# Editing an antibody Fv against ribosomal protein uL29

The target is bacterial large ribosomal subunit protein uL29: MELKELRNMNPGELTEREAFLKKELFDLRQQGRLGQVEKPSRFKAIKKEIAQILTIVNERKKDHGQKS

The starting antibody Fv is: VH: QVQLVQSGAEVKKPGASVKVSCKASGYTDIYFSDSWVRQAPGQGIEWMGWINASPNYKNYAQKVQGRVTMTTDRSTSTAYMDLRSLRSDDTAVYYCARRLRGSGDSDSYYNSMAVWGQGTTVTVSS VL: DVVMTQSPLSLPVTLGQPASISCRSSQSLLLSDGDNYLNWFQQRPGQSPRRLIYKASERASGVPDRFSGSGSGTDFTLKISRVEAEDVGFYYCMQDGYFPYTFGGGTKVEIK

Modelled complex:
């Protein structure tokens, strides 16, 4: 998902998206452990999107006068 | 400026399927998300699920999980809701509601159900 | 699921008089970003719902200033300062802070 689209999501939507991505990441790790073909570009994309979600959540907390 | 136009009323028998469309007019955007809700005669509003157009991500209400499929066509800014194995208690007016995407970037995430379609009456009778 | 409870269920009002509708949530809607994820919708007879209020207190574009929202956390109020004939219909609160999104049961506003 593009960063622009993540920034349009409310907290409930972001939480559900993060949970979905974490499940996909776990499933891909499990496939690799069972000797199946890994998908390294998908791994990297998932990790990047999760990091972007966490950044957005933290930015919104700071916008409401959180400690510096 | 954005107006959502839904497909016309449907009369179905139990066990059939219905597919309702929801198309934006006046403005086309490939990045949109919709909620689908329904309102049985004389009843309140029941949320059925949510779909994001890009990427294609969905969350369905538990009561309709397994019977509903939501899809999008980004090239026409159209969302679809397909409800299968219809029962008489699926008789309702079905609405789509779309996130308002402002020209500014900061407030769109407060606007998850800002724009509504006109509604589509689905009647399920034996 | 967040349970949304509205009162009253029916609200007969004299034209020109104020009206007040209460909404209570089973969980706080004041999320970690400091905002309340509570909305109010109006549904006139035979029409689709129309959003009146978002962020608990912000009026949507084109909504008359006689409508106002207040409250935070779990207790919210929609007020109509002077009811007009066109305000007849159902009013719903809705939370969009948690999936699944949930609606209150509705309040019927009618002119007596």
């Amino acid at each position: 998902m593009e960063l622009k689209e993540l920034r349009n999501m409310n907290p409930g939507e972001l939480t559900e998206r993060e949970a979905f991505l974490k499940k996909e990441l776990f499933d891909l790790r499990q496939q690799g452990r069972l000797g199946q073909v890994e998908k390294p570009s998908r791994f990297k994309a998932i990790k990047k999107e999760i990091a972007q979600i966490l950044t957005i959540v933290n930015e919104r907390k700071k916008d409401h006068g959180q400690k510096s | 400026q954005v107006q959502l136009v839904q497909s016309g009323a449907e009369v179905k028998k139990p066990g059939a399927s219905v597919k309702v469309s929801c198309k934006a007019s006046g403005y086309t955007d490939i990045y949109f998300s919709d909620s689908w809700v329904r309102q049985a005669p004389g009843q309140g509003i029941e949320w059925m699920g949510w779909i994001n157009a890009s990427p294609n991500y969905k969350n369905y209400a538990q009561k309709v999980q397994g019977r509903v499929t939501m899809t999008t066509d980004r090239s026409t800014s159209t969302a679809y809701m397909d409800l299968r194995s219809l029962r008489s208690d699926d008789t309702a007016v079905y609405y789509c509601a779309r996130r308002l995407r402002g020209s500014g970037d900061s407030d769109s995430y407060y606007n998850s159900m800002a724009v509504w379609g006109q509604g589509t009456t689905v009647t399920v009778s034996s | 699921d967040v349970v949304m409870t509205q009162s009253p269920l029916s609200l007969p009002v004299t034209l020109g008089q104020p009206a007040s509708i209460s909404c209570r949530s089973s969980q706080s809607l004041l999320l970690s970003d400091g905002d309340n994820y509570l909305n109010w919708f109006q549904q006139r007879p035979g029409q689709s719902p129309r959003r009146l209020i978002y962020k608990a207190s912000e009026r949507a574009s084109g909504v008359p200033d006689r409508f106002s929202g207040s409250g935070s956390g779990t207790d919210f109020t929609l007020k109509i300062s002077r009811v007009e004939a066109e305000d007849v219909g159902f009013y719903y609160c809705m939370q969009d802070g948690y999936f699944p999104y949930t609606f209150g049961g509705g309040t019927k506003v009618e002119i007596k």

Binder residues are labelled HC (heavy chain) or LC (light chain) and numbered sequentially along each chain. Residues without a chain label belong to the target. All structures and outcomes here are computer predictions, and none has been measured.

The site is mostly helical. The heavy chain covers the target's N-terminal region, including the acidic Glu2, Glu5, Glu13 and Glu16. The light chain meets the stretch from Asn10 to Glu16 and reaches Arg60, Lys61 and His64 near the C-terminus. Each variant is compared with the baseline, the best design up to that point.

## LC G34L and LC Y37E

In CDR-L1, LC Gly34 grazes His64, and LC Tyr37 rests against Asn10 and Pro11. Changing them to leucine and glutamate is predicted to be strongly deleterious.

No reliable pose emerges. Glutamate probably makes a poor substitute for an aromatic ring against proline, and leucine may strain a loop shaped around glycine. Either could be responsible.

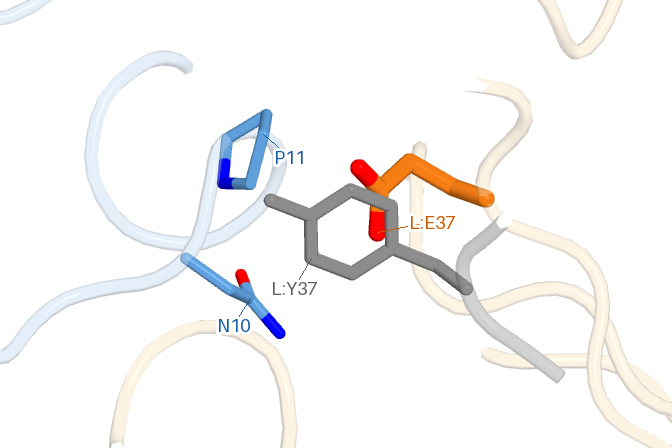
LC Y37E beside Asn10 and Pro11, with the old side chain gray, the new one orange and target residues blue, as in all close-ups. The close-ups each come from a single predicted structure, whose polar contacts are dashed; the text goes by what most predictions agree on, which may be fewer bonds.

## HC Y57F

HC Tyr57, in CDR-H2, lies against Glu16, Arg17 and Phe20 and hydrogen-bonds to the Glu16 backbone. With phenylalanine here, the variant is a better predicted binder and becomes the baseline.

The ring keeps Glu16 and Arg17 but gives up the hydrogen bond. Perhaps the hydroxyl costs more to strip of water than its bond repays.

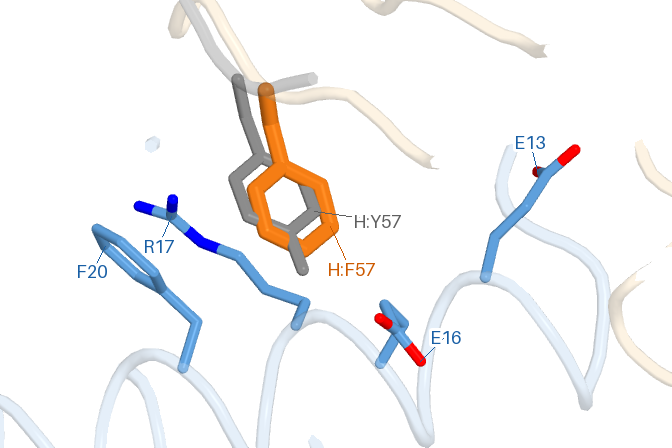
HC Y57F with Glu13, Glu16, Arg17 and Phe20.

## HC R101I and LC Y101R

HC Arg101, in CDR-H3, only brushes Asn8, while LC Tyr101, in CDR-L3, hydrogen-bonds to Asn10 and Glu13. The paired edits are predicted to be neutral and are not kept.

LC Arg101 trades the hydrogen bonds for a salt bridge with Glu13, and HC Ile101 still just brushes Asn8. HC Arg99 and HC Ser108 settle against Asn8, but HC Tyr31 loses its bond to Glu2. Gains and losses may cancel.

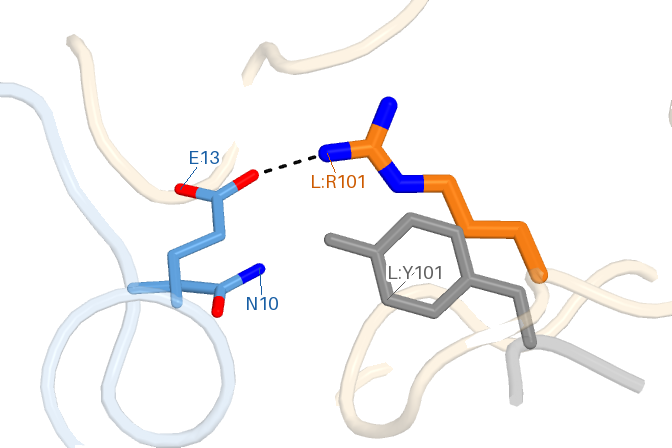
LC Y101R with Asn10 and Glu13.

## HC N52V and HC G102P

HC Asn52, in CDR-H2, lightly touches Met1 and Met9, and HC Gly102, in CDR-H3, has no lasting target contact. With valine and proline in their places, the variant ranks about level, so the baseline stays.

The valine leans on Met1 and the proline stays clear of the target. A small hydrophobic contact at the chain's end apparently adds little.

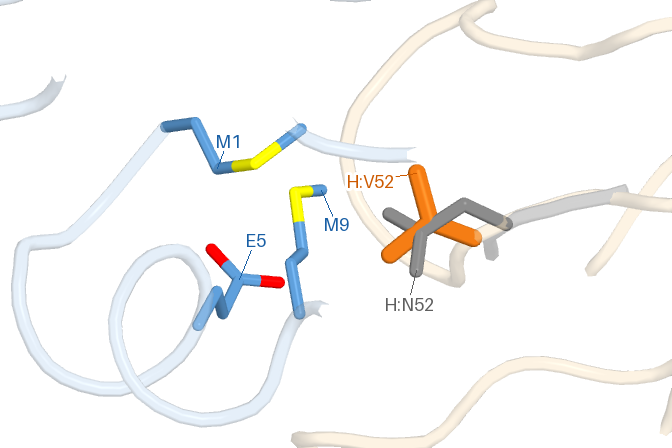
HC N52V with Met1, Glu5 and Met9.

## HC P55I and HC Y109R

HC Pro55 makes no stable contact in this baseline, whereas HC Tyr109, in CDR-H3, spans Asn8, Met9, Asn10 and Arg60. Predicted binding is essentially unchanged by these edits, and neither is kept.

HC Ile55 reaches Arg17. HC Arg109 retains Asn10 and Arg60 but brings positive charge close to the latter. HC Ser54 and HC Ser108 gain contacts, while the HC Tyr31 bond to Glu2 disappears. The new contacts may offset the losses and repulsion.

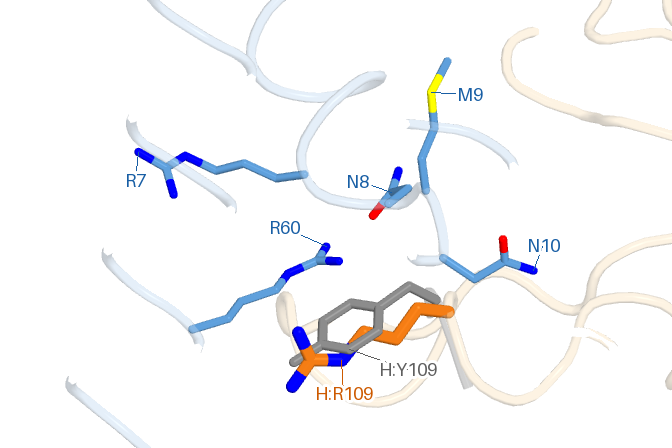
HC Y109R with Arg7, Asn8, Met9, Asn10 and Arg60.

## HC S103D

HC Ser103 sits in CDR-H3 without engaging the target. Aspartate is predicted to be neutral and is not adopted. It makes no lasting contact either, so its charge probably faces solvent.

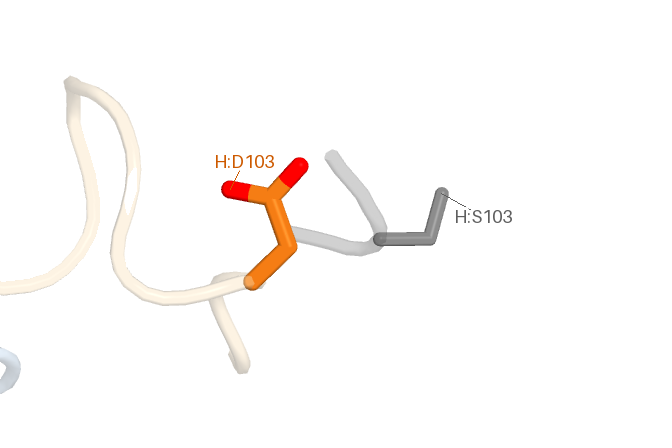
HC S103D, with the old binder laid onto the new pose and no target residue close enough to draw.

## LC G97K and LC Y101R

In CDR-L3, LC Gly97 forms a backbone-to-backbone hydrogen bond with Gly12, and LC Tyr101 bonds to Asn10 and Glu13. The variant with lysine and arginine ranks far lower.

It has no trustworthy pose. Because LC Y101R was tolerated in another pairing, suspicion falls on LC G97K, though it is not tested alone. Such a close backbone approach may leave no room for a side chain.

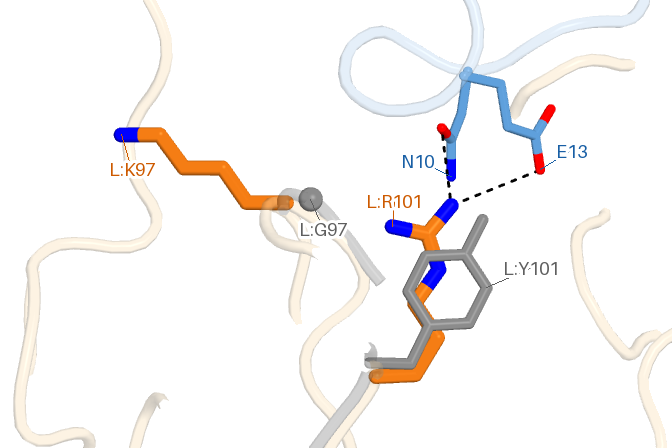
LC Y101R and LC G97K with Asn10 and Glu13.

## HC G102P

Proline now replaces the non-contacting HC Gly102 on its own. The prediction is again neutral, and the baseline stands. Proline makes no lasting contact, and restricting the backbone here seems neither to help nor to hurt.

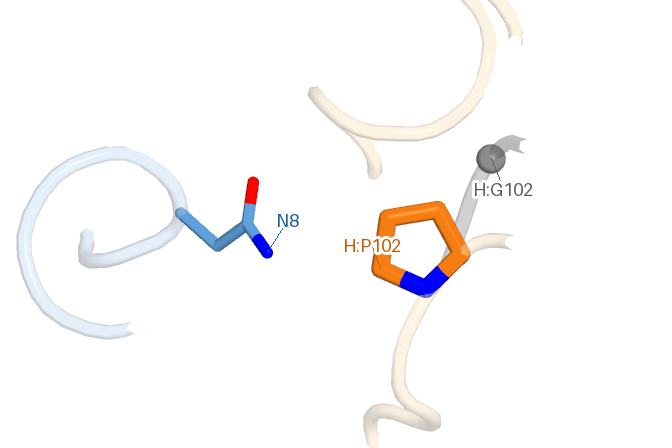
HC G102P near Asn8.

## HC Y31S

HC Tyr31, in CDR-H1, lies across Glu2 and Glu5 and hydrogen-bonds to Glu2. Serine makes a poorer predicted binder.

It only skims Glu5 and Asn8. A new salt bridge from HC Asp29 to Lys4 and a hydrogen bond from HC Ser112 to Asn10 do not compensate. Serine keeps a hydroxyl, but likely lacks the reach and surface of the ring.

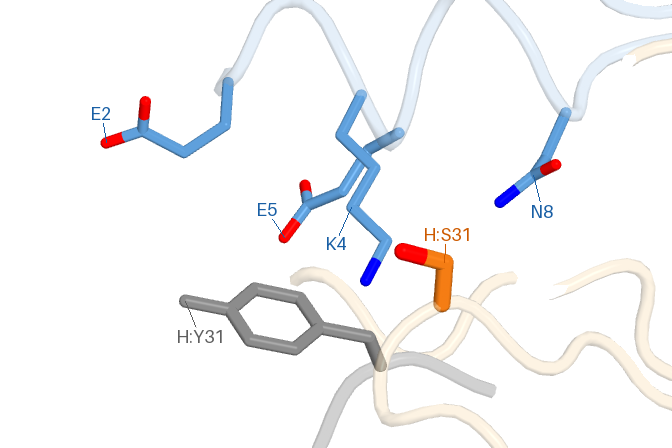
HC Y31S with Glu2, Lys4, Glu5 and Asn8.

## HC R101I

This time HC Arg101, with its glancing contact to Asn8, is the only residue changed. Isoleucine is predicted to be beneficial, and the edit joins HC Y57F in the baseline.

HC Ile101 sits against Asn8, as HC Arg99 and HC Ser108 now do, while HC Tyr109 releases it. A compact branched side chain may help the loop close around Asn8. The earlier neutral pairing suggests that LC Y101R cancelled this benefit.

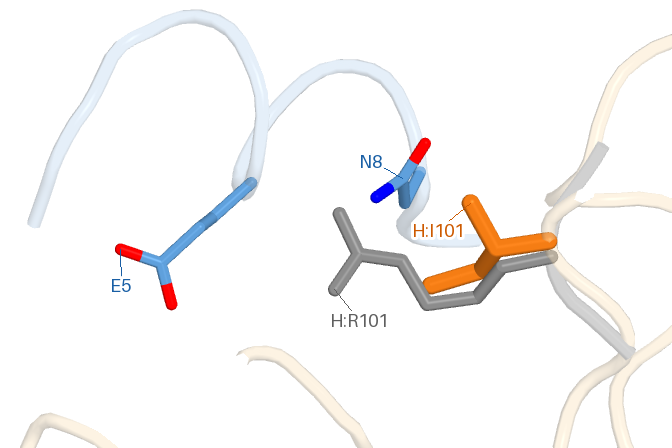
HC R101I with Glu5 and Asn8.

## HC W50H and LC Y98S

HC Trp50, in CDR-H2, both hydrogen-bonds to Glu13 and lies against it, while LC Tyr98 has no persistent target contact. Together, histidine and serine are predicted to be deleterious.

HC His50 keeps the hydrogen bond but loses the packing, and LC Ser98 grazes Gly12. Among other shifts, HC Phe57 moves from Arg17 toward Glu13 and HC Asn59 loses its bond to Glu16. The smaller ring may undersupport this region, although the LC edit could also contribute.

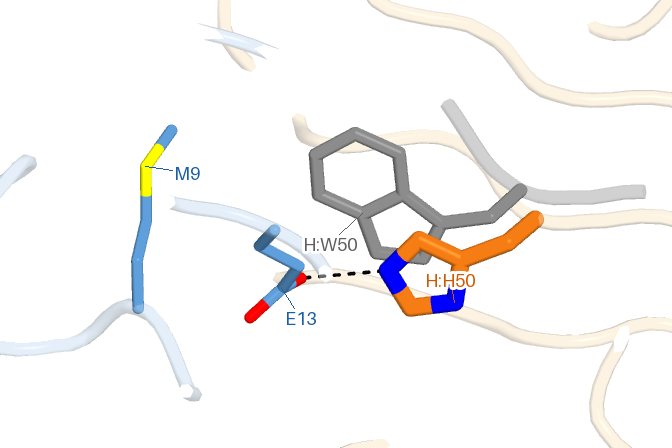
HC W50H with Met9 and Glu13.

## HC Y31L

Leucine now replaces HC Tyr31, the partner of Glu2 and Glu5. This variant is a much poorer predicted binder.

Leucine contacts Lys4 and Glu5 but not Glu2, and LC Phe99 slips off Gly12. Both replacements at this position abandon Glu2, which suggests a need for tyrosine's long, flat, polar-tipped shape. Its hydrogen bond is unlikely to be the whole story, since some neutral variants also lose it. The contacts do not explain why leucine costs more than serine.

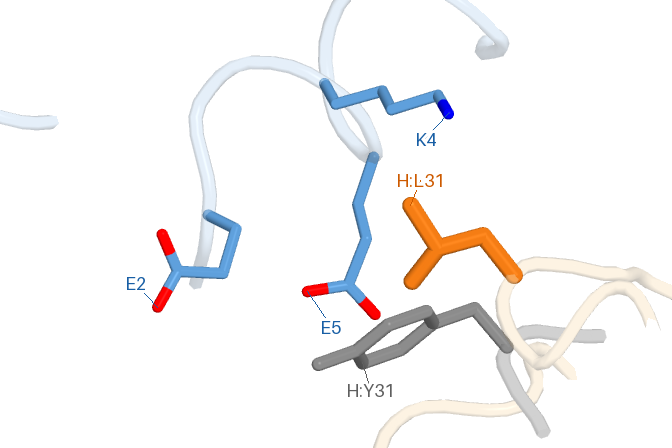
HC Y31L with Glu2, Lys4 and Glu5.

## HC K58T and LC S32Y

HC Lys58, in CDR-H2, makes no regular target contact, and LC Ser32, in CDR-L1, just reaches Lys61. With threonine and tyrosine, the variant ranks higher, and both edits are carried forward.

LC Tyr32 lies against Pro11, Val57 and Lys61, bridging two segments of the target, while HC Thr58 remains out of contact. The added aromatic surface is the likelier cause, but neither edit is isolated.

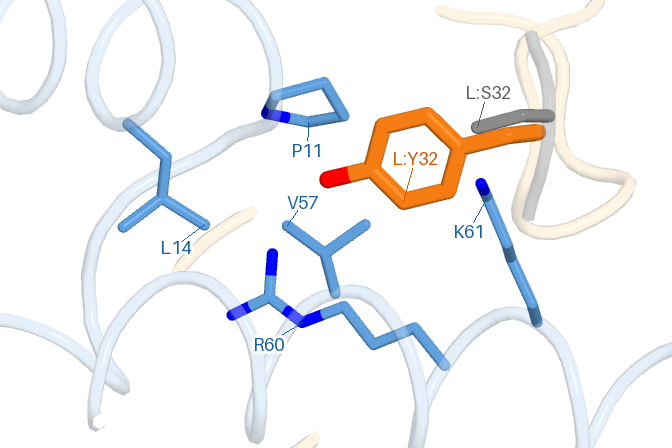
LC S32Y with Pro11, Leu14, Val57, Arg60 and Lys61.

## HC R99E

HC Arg99, in CDR-H3, forms a salt bridge with Glu13, rests on Asn8 and hydrogen-bonds to its backbone. Reversing the charge is predicted to be severely deleterious.

No dependable pose remains. Glutamate would likely repel Glu13, and it cannot donate a hydrogen bond as arginine does.

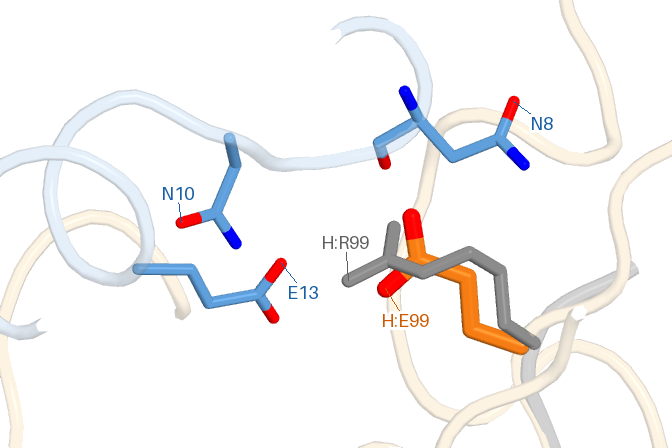
HC R99E laid onto the earlier design's pose, with Asn8, Asn10 and Glu13.

## LC D33E

LC Asp33, in CDR-L1, sits against Arg60. Lengthening it to glutamate leaves the ranking about the same, and the baseline is retained. The glutamate makes no lasting contact, so the contact with Arg60 probably contributes little.

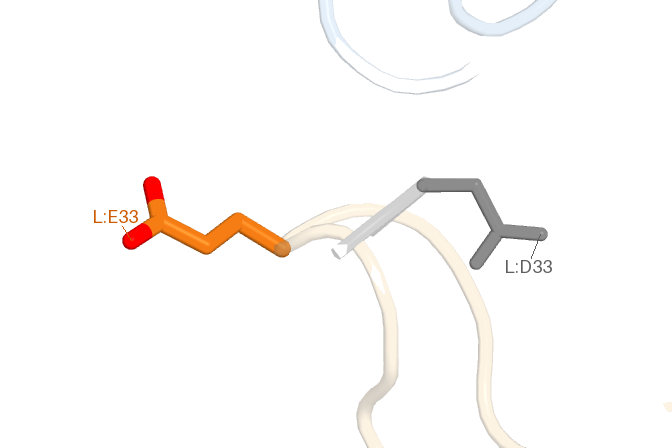
LC D33E, with the old binder laid onto the new pose and no target residue within drawing distance.

## HC N52D and HC Y109N

In the current baseline, HC Asn52 hydrogen-bonds to Glu5 and touches Met9, and HC Tyr109 covers Met9, Asn10 and Arg60. Aspartate and asparagine together give a poorer predicted binder.

HC Asp52 contacts Met1 and puts negative charge near Glu5, while HC Asn109 merely grazes Asn8. HC Arg99 and HC Ser108 also lose packing against Asn8. Repulsion and lost surface are both plausible causes and cannot be separated here.

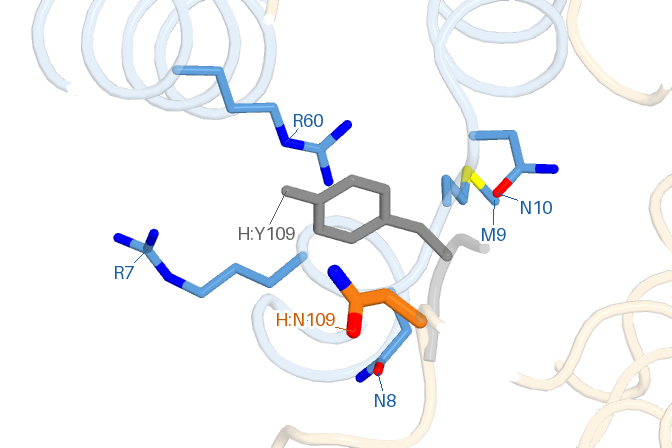
HC Y109N with Arg7, Asn8, Met9, Asn10 and Arg60.

## HC N52Y and HC S54G

HC Asn52 meets Glu5 and Met9, and nearby HC Ser54 lightly touches Met1 and Glu5. The variant with tyrosine and glycine ranks lower.

HC Tyr52 lies against Glu5 and Met9 and bonds to the Glu5 backbone, while the glycine has no lasting contact. Elsewhere, HC Trp50 loses its bond to Glu13, HC Tyr31 its packing against Glu2, and HC Arg99 its packing against Asn8. The larger ring may displace its neighbours, or glycine may loosen the loop.

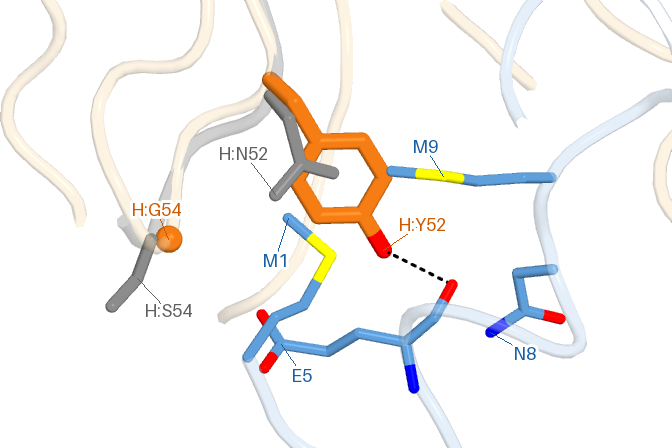
HC N52Y and HC S54G with Met1, Glu5, Asn8 and Met9.

## The final design

The best design carries HC Y57F, HC K58T, HC R101I and LC S32Y. It ranks far higher than the start, and its interface is predicted with confidence.

Its sequence is: VH: QVQLVQSGAEVKKPGASVKVSCKASGYTDIYFSDSWVRQAPGQGIEWMGWINASPNFTNYAQKVQGRVTMTTDRSTSTAYMDLRSLRSDDTAVYYCARRLIGSGDSDSYYNSMAVWGQGTTVTVSS VL: DVVMTQSPLSLPVTLGQPASISCRSSQSLLLYDGDNYLNWFQQRPGQSPRRLIYKASERASGVPDRFSGSGSGTDFTLKISRVEAEDVGFYYCMQDGYFPYTFGGGTKVEIK

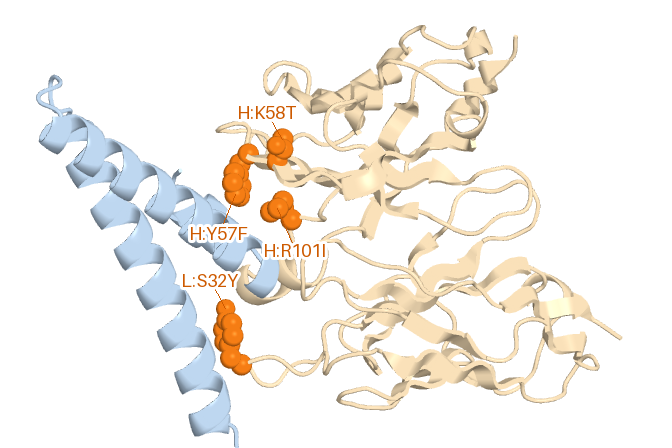
The final complex, with the target pale blue, the binder pale orange and side chains that differ from the start as orange spheres.

## What the target wants from a binder

The predictions favor a positive charge at HC Arg99 facing Glu13, supported by the hydrogen-bonding rings of HC Trp50 and LC Tyr101. They favor tyrosine at HC 31 across Glu2 and Glu5, phenylalanine at HC 57 against Glu16 and Arg17, and isoleucine at HC 101 near Asn8.

Paired edits give less certain support for tyrosines at LC 32 and LC 37 around Pro11, glycine at LC 97 against Gly12, a modest uncharged residue at HC 52, and a large one at HC 109. HC 102, HC 103 and LC 33 tolerate the changes tried.

The predictions argue against placing acids beside the target's glutamates, shrinking the aromatic residues that cover the site, and adding bulk where it may crowd established contacts.